Scientist: The target is the bacterial secretion system apparatus protein SsaM: MDWDLITERNIQLFIQLAGLAERPLATNMFWRQGQYETYLNYHNGRIHLCQILKQTFLDEELLFKALANWKPAAFQGIPQRLFLLRDGLAMSCSPPLSSSAELWLRLHHRQIKFLESQCVHG

The starting nanobody, numbered sequentially along its chain, is: EVQLVESGGGLVQPGRSLTLSCAASGSTSSSDIEGWYRQAPGKQRELVAAIYRTKTYYADSVKGRFTISRDNAKNSIYLQMNSLRPEDTALYYCARIPGENLDKTYWGQGTQVTVSS

Co-folded model of the target and the binder:
Amino acid sequence: MDWDLITERNIQLFIQLAGLAERPLATNMFWRQGQYETYLNYHNGRIHLCQILKQTFLDEELLFKALANWKPAAFQGIPQRLFLLRDGLAMSCSPPLSSSAELWLRLHHRQIKFLESQCVHG
Amino acid sequence: EVQLVESGGGLVQPGRSLTLSCAASGSTSSSDIEGWYRQAPGKQRELVAAIYRTKTYYADSVKGRFTISRDNAKNSIYLQMNSLRPEDTALYYCARIPGENLDKTYWGQGTQVTVSS
């Protein structure tokens, strides 16, 4: 794999700031923290961030709540994709080229916060 | 690419009913969520009703009064609006939302519903 030095340091910084377990860097990395899975992938100079909220069973109500609460401006103009999985709800995005670990961290936290808010009883 | 055309809006008195229609054309997918949004002057656009596969959603403000339905043969969705109230006055938009990317929502042009004495 062909990493530039700035990208490598940004990935390391993101892992540290997000409180994710340290591990050897790879083009596809994942972490599990409770019901959340965090994915960080690198391909063709781009980072792909994905956050999955895992549930024992997932119904369409979670998706509808997410749609009802969706505010595009909340992600700093970075398009988000939202998917239903058999056992979860996934949110992903690709930050711009040359973006910073601090931007990735804000997106990571907003993804988690958004997904958490759909699971809180109400 | 998907194009959506709404119809059925109008001026009605409180307590009356309207049916909105939205015809979709182009390449549609079974993973799409279909829905109705509305936007009143000075307010943010809000999700009113949605349908995905066999499940439906209604905003609390319209539960029991509005019904969303789908006609797969006509590639259309409908919103039956009963017991209309002045606060239902808004521009109503049909939406088709790819499940894999919320930012790629397809919108209709909107149809005005005005509920006034």
């Amino acid at each position: 794999m062909d990493w530039d030095l700035i990208t490598e340091r940004n990935i390391q910084l993101f892992i540290q700031l997000a409180g994710l377990a340290e591990r050897p860097l790879a083009t596809n990395m994942f972490w599990r923290q409770g019901q959340y899975e965090t994915y960080l992938n690198y391909h063709n100079g781009r980072i792909h961030l994905c956050q999955i909220l895992k549930q024992t069973f997932l119904d369409e109500e979670l998706l509808f709540k997410a749609l009802a609460n969706w505010k595009p401006a909340a992600f700093q103009g970075i398009p988000q994709r939202l998917f239903l999985l058999r056992d979860g709800l996934a949110m992903s995005c690709s930050p711009p080229l040359s973006s910073s670990a601090e931007l990735w961290l804000r997106l990571h936290h907003r993804q988690i916060k958004f997904l958490e808010s759909q699971c809180v009883h109400g | 690419e998907v194009q959506l055309v709404e119809s059925g809006g109008g001026l009605v008195q409180p307590g009356r009913s309207l049916t909105l229609s939205c015809a979709a054309s182009g390449s549609t997918s079974s993973s799409d969520i279909e829905g109705w949004y509305r936007q009143a002057p000075g307010k943010q656009r809000e999700l009113v009703a949605a349908i995905y596969r066999t499940k439906t959603y209604y905003a609390d403000s319209v539960k029991g009064r509005f019904t969303i339905s789908r006609d797969n043969a006509k590639n259309s969705i409908y919103l039956q609006m009963n017991s209309l109230r002045p606060e239902d006055t808004a521009l109503y938009y049909c939406a088709r939302i790819p499940g894999e990317n919320l930012d790629k929502t397809y919108w209709g042009q909107g149809t005005q519903v005005t509920v006034s004495s």

Colleague: All the structures and binding effects we discuss are predictions, not measurements.

Scientist: What does L102I do in the binder's CDR3?

Colleague: Computed binding is about level with the starting design, our reference. Leucine and isoleucine both lie against the target's Leu67, Trp70 and Leu82, so this hydrophobic patch seems to accept either shape.

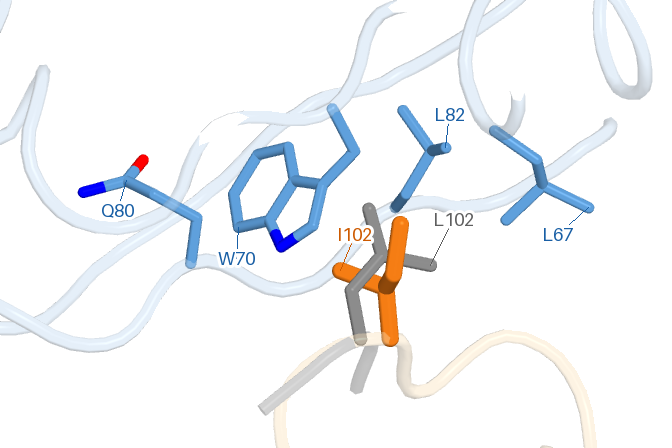
L102I, with the old side chain gray, the new one orange, and target Leu67, Trp70 and Leu82 blue. Here and below, any dashes link polar atoms that lie close in one sampled model; some don't hold up in repeat predictions, and the text doesn't count them.

Scientist: How about G99D with N101L, in the same loop?

Colleague: Predicted affinity is lower. In the reference, binder Gly99 grazes target Leu82 and Phe83, while binder Asn101 rests on target Arg81. The mutant cannot be placed reliably, leaving the cause open.

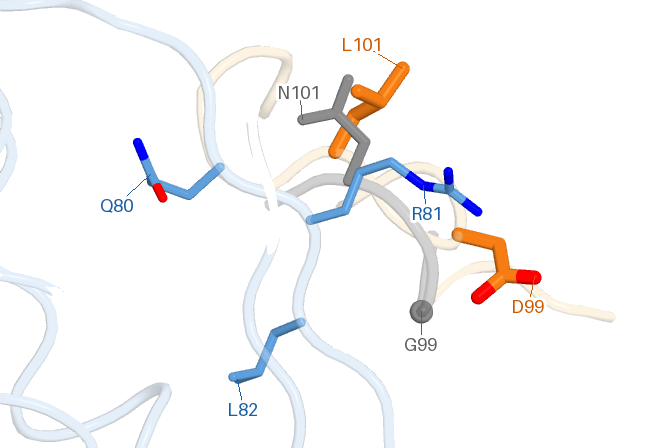
G99D and N101L with target Gln80, Arg81 and Leu82.

Scientist: And I33F, in CDR1?

Colleague: Computed binding goes down sharply. Binder Ile33 sits against Leu63 and Leu67 on a target helix. A phenyl ring may be too bulky there, though there is no dependable structure to confirm it.

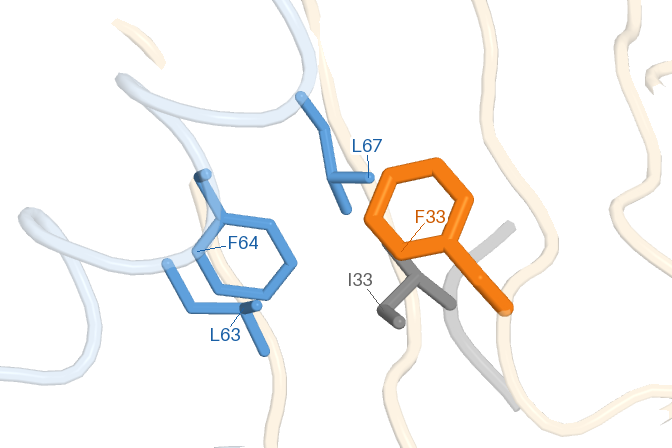
I33F with target Leu63, Phe64 and Leu67.

Scientist: What if I33L is paired with N101D?

Colleague: That mutant is inferior by the score. It alters the side chains facing target Leu63, Leu67 and Arg81, but its binding mode is uncertain, and this pair alone cannot show which mutation is responsible.

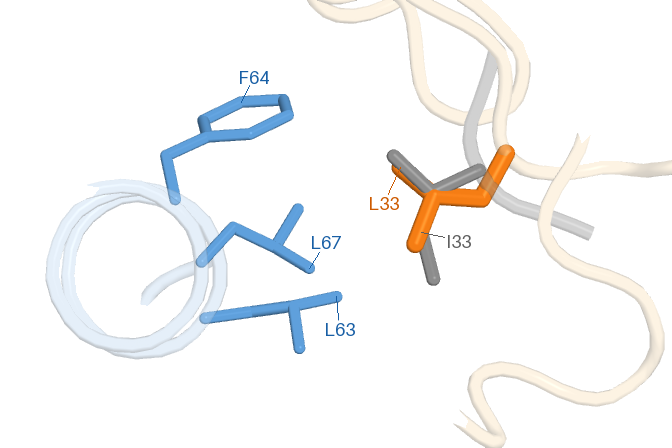
I33L with target Leu63, Phe64 and Leu67.

Scientist: What about K55N in CDR2, together with G99W?

Colleague: Predicted affinity hardly moves, so the reference stays. The nanobody docks differently, however. Its residue 55 leaves target Glu60 and Phe64 to hydrogen-bond with the backbone of Leu17. Binder Trp99 meets target Arg106 and His109, and its backbone hydrogen-bonds to that arginine.

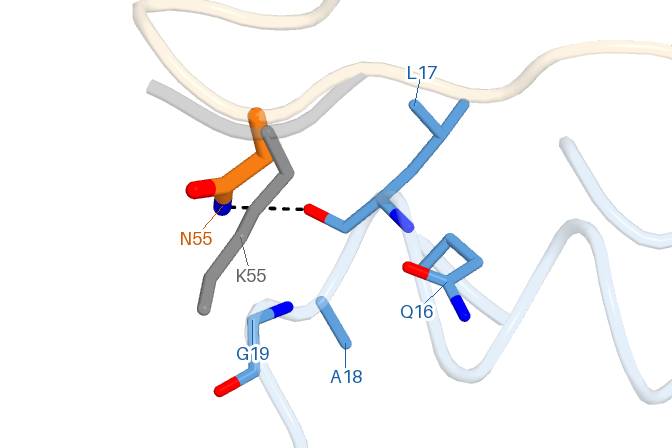
K55N near target Gln16, Leu17 and Ala18, with the old binder laid onto the new pose.

Scientist: What does N101D do alone?

Colleague: It is predicted to destabilize the complex. The aspartate forms a salt bridge with target Arg81, but binder Glu100 and Asp103 lose their respective contacts with target Phe83 and Pro79. Those losses may outweigh the charge pairing in this version of the loop.

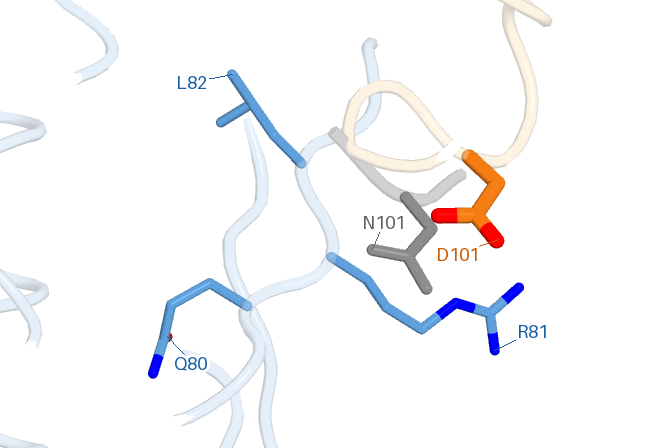
N101D with target Gln80, Arg81 and Leu82.

Scientist: And I33L combined with Y57D in CDR2?

Colleague: Predicted affinity is far lower. Binder Tyr57 normally leans on target Phe64, and replacing its ring with a charge plausibly suits that nonpolar surface poorly. With no reliable pose, and binder Ile33 also changed, that remains an inference.

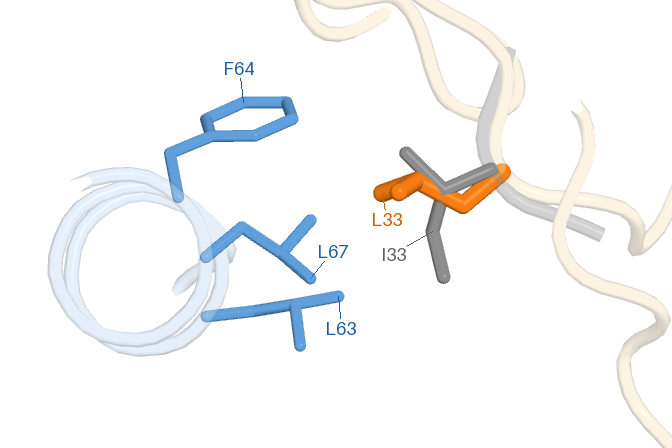
I33L near target Leu63, Phe64 and Leu67, with the mutant laid onto the earlier design's pose.

Scientist: How does E100D fare in CDR3?

Colleague: Computed binding goes down. Binder Glu100 rests against target Phe83, whereas aspartate only skims that residue and its neighbors Arg81 and Leu82. The charge is unchanged, so the shorter reach may matter.

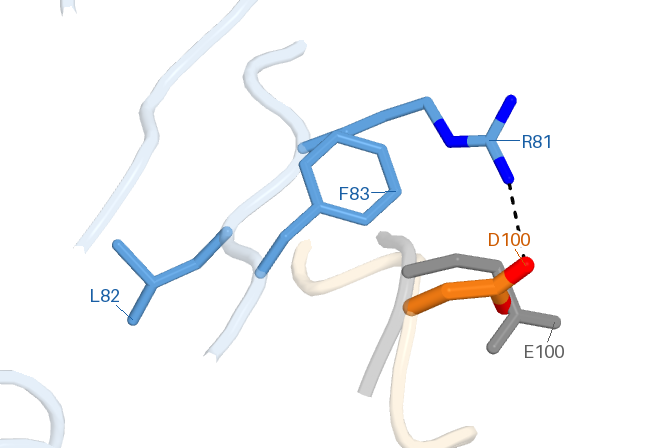
E100D with target Arg81, Leu82 and Phe83.

Scientist: And K55N with E100K?

Colleague: It roughly ties by the score, and neither mutation is kept. Binder Asn55 still contacts target Glu60 and Phe64, while binder Lys100 only brushes target Arg81, Leu82 and Leu84. The Phe83 contact disappears here too, so its loss may not fully explain the previous result.

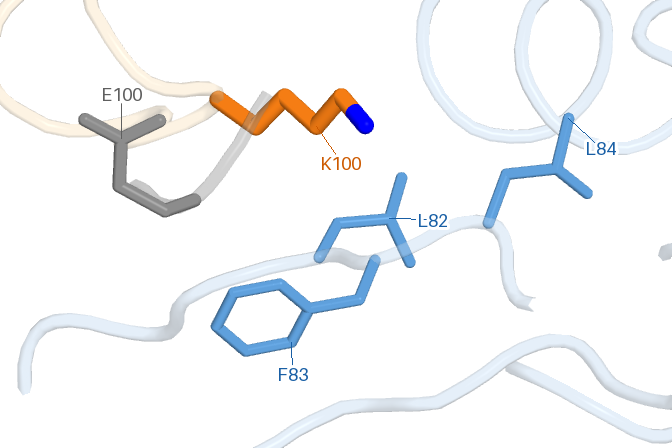
E100K with target Leu82, Phe83 and Leu84.

Scientist: What happens with E100P and D103S?

Colleague: Computed binding goes up, and this mutant becomes the reference. The old residues touched target Phe83 and Pro79. Now binder Pro100 makes a backbone-to-backbone hydrogen bond with target Leu84, and binder Ser103 bonds to the backbone of target Leu82. Binder Leu102 also pairs its backbone with Leu82, while losing target Trp70. Together, the mutations seem to align CDR3 along the target's strand, perhaps helped by proline's rigidity.

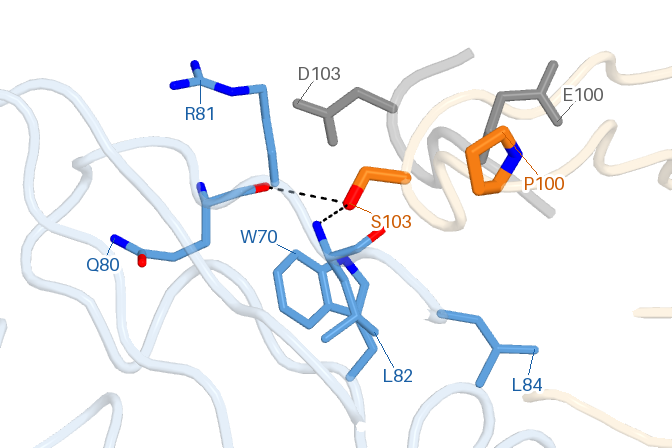
E100P and D103S near target Trp70, Leu82 and Leu84, with the old binder laid onto the new pose.

Scientist: From there, what about K55S, P100Y and L102D?

Colleague: They are predicted to destabilize the complex greatly, and no trustworthy pose emerges. Binder Leu102 had nestled among target Leu63, Leu82 and Leu84, where burying a charge would probably be costly. Replacing the proline could also disturb the backbone pairing, but the three effects cannot be separated.

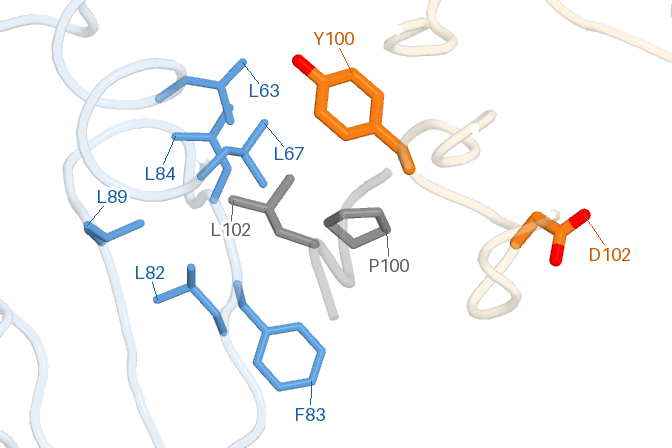
L102D and P100Y near target Leu63, Leu82 and Leu84, with the mutant laid onto the earlier design's pose.

Scientist: And K55N, Y57V and N101F?

Colleague: This mutant is far inferior by the score. In the reference, binder Tyr57 covers target Phe64 and Ala68, and binder Asn101 meets target Phe83. Valine may cover the helix poorly, but the mutant's placement is too uncertain to tell.

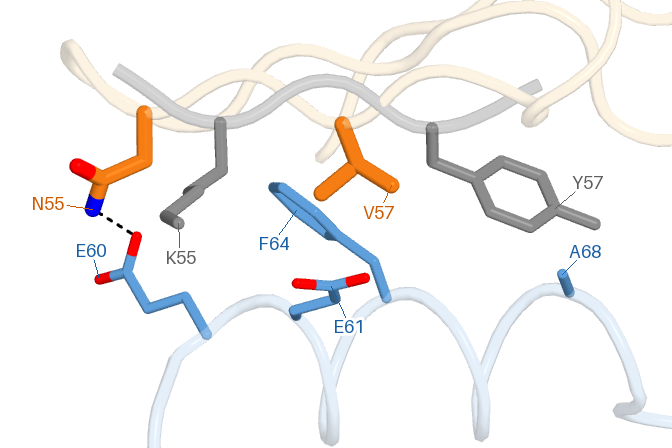
Y57V and K55N with target Glu60, Phe64 and Ala68.

Scientist: What do I33V, Y52W and N101D do together?

Colleague: Predicted affinity is higher, and all three enter the reference. Binder Val33 keeps target Leu67 but lets go of Leu63. In CDR2, Trp52 retains tyrosine's contacts with target Glu60, Leu63 and Phe64, and its larger ring also reaches Leu84. Binder Asp101 stays on target Phe83 and adds a salt bridge to Arg81, although binder Lys104 now brings a like charge near that arginine. Binder Pro100 gains target Leu63, and binder Leu102 regains target Trp70. N101D alone was unfavorable earlier, so either the remodelled loop accommodates it or the other mutations compensate.

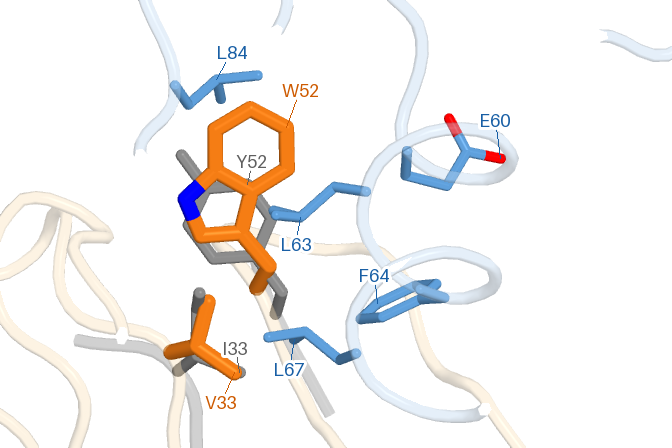
Y52W and I33V with target Glu60, Leu63, Phe64, Leu67 and Leu84.

Scientist: How about G99L?

Colleague: It is predicted to stabilize the complex and is carried forward. Binder Gly99 had no consistent partner, and leucine only grazes target Leu63. Binder Pro100 and Asp101 even lose some packing, so the contacts do not explain the gain. Replacing glycine might make the loop less flexible.

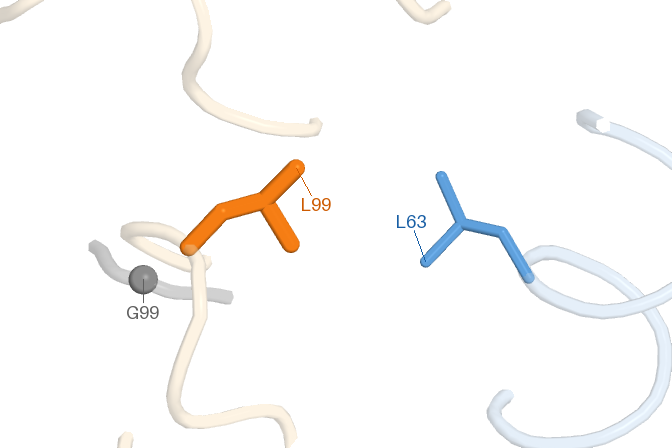
G99L with target Leu63.

Scientist: What comes of W52I, Y57F and P100E?

Colleague: Computed binding goes down. Binder Ile52 lacks tryptophan's contact with target Glu60, while binder Phe57 keeps target Phe64 and adds Glu60 and Glu61. Binder Lys55 loses Phe64. In CDR3, Glu100 gives up the backbone bond to target Leu84, and binder Leu99 pairs with target Leu82, suggesting that the loop slips along the strand.

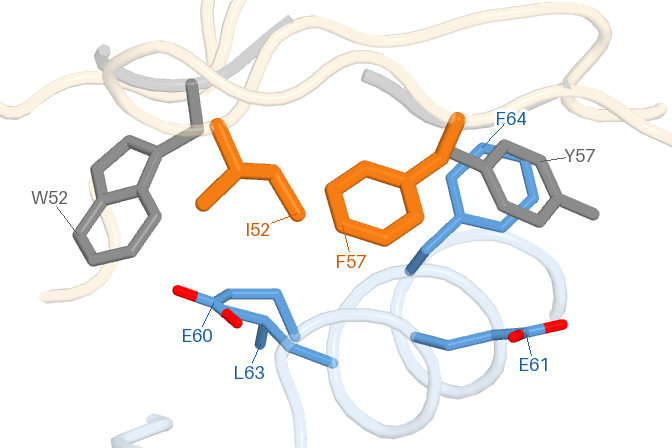
W52I and Y57F near target Glu60, Glu61, Leu63 and Phe64, with the old binder laid onto the new pose.

Scientist: And K55A with D101G?

Colleague: Predicted affinity is lower. Binder Ala55 still touches target Glu60 and Phe64, but binder Gly101 has no salt bridge to target Arg81 and barely reaches Phe83. That makes D101G the likelier cause, though it is not isolated.

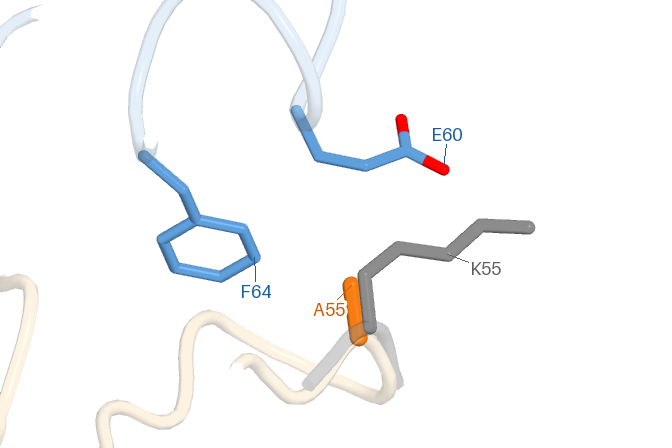
K55A with target Glu60 and Phe64.

Scientist: What about P100A with D101Y?

Colleague: Computed binding goes down steeply. Both the backbone bond to target Leu84 and the salt bridge to Arg81 vanish. Binder Tyr101 moves to target Pro79, and binder Leu99 again pairs with target Leu82. A new salt bridge between binder Lys55 and target Glu60 apparently cannot offset the rearrangement.

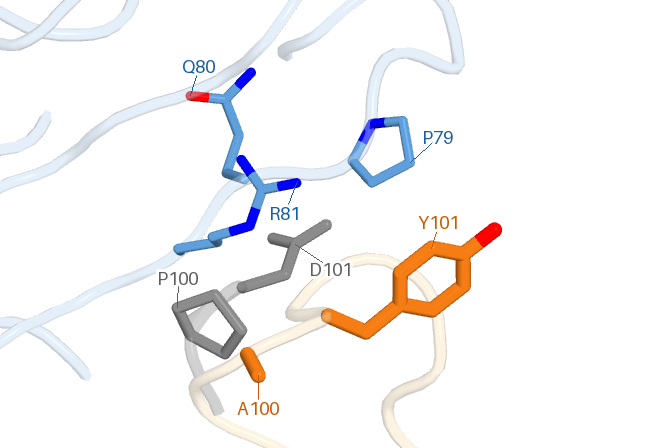
P100A and D101Y near target Pro79, Gln80 and Arg81, with the old binder laid onto the new pose.

Scientist: Which design is best overall?

Colleague: The one carrying I33V, Y52W, G99L, E100P, N101D and D103S. Its predicted affinity is far higher than the starting design's, with moderate confidence in the modelled interface. Its sequence is: EVQLVESGGGLVQPGRSLTLSCAASGSTSSSDVEGWYRQAPGKQRELVAAIWRTKTYYADSVKGRFTISRDNAKNSIYLQMNSLRPEDTALYYCARIPLPDLSKTYWGQGTQVTVSS

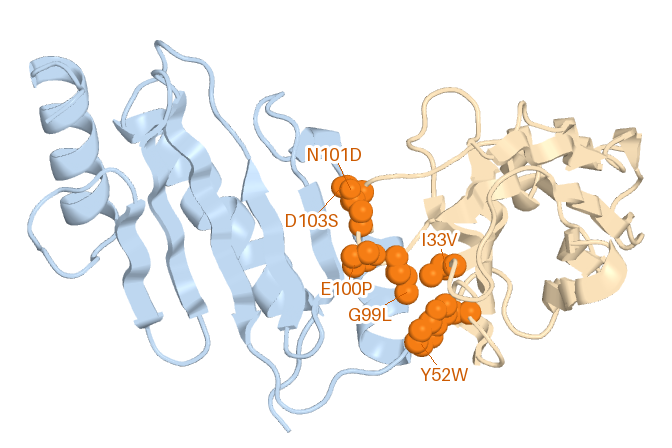
The final complex, with the target pale blue, the binder pale orange and side chains that differ from the start as orange spheres.

Scientist: So what does this target want from a binder?

Colleague: The predictions favor covering two surfaces. On the target's helix, Leu63, Phe64 and Leu67 suit nonpolar partners. The binder supplies a compact, branched side chain at 33 and aromatic rings at 52 and 57, supported by Ala50, Ile97 and framework Leu47. Binder position 55 seems less demanding.

Along the target's strand, from Arg81 to Leu84, they favor a CDR3 that hydrogen-bonds to the backbone. Here that means Pro100 and Ser103 together, with an aliphatic residue at 102. Within that loop, Asp101 pairs with the target's arginine, and leucine is preferred to glycine at 99.

They argue against phenylalanine at binder position 33 and, from combined mutations only, against aspartate at 57 or 102 or replacing Pro100. A new salt bridge is no guarantee of better predicted binding when neighboring contacts are lost.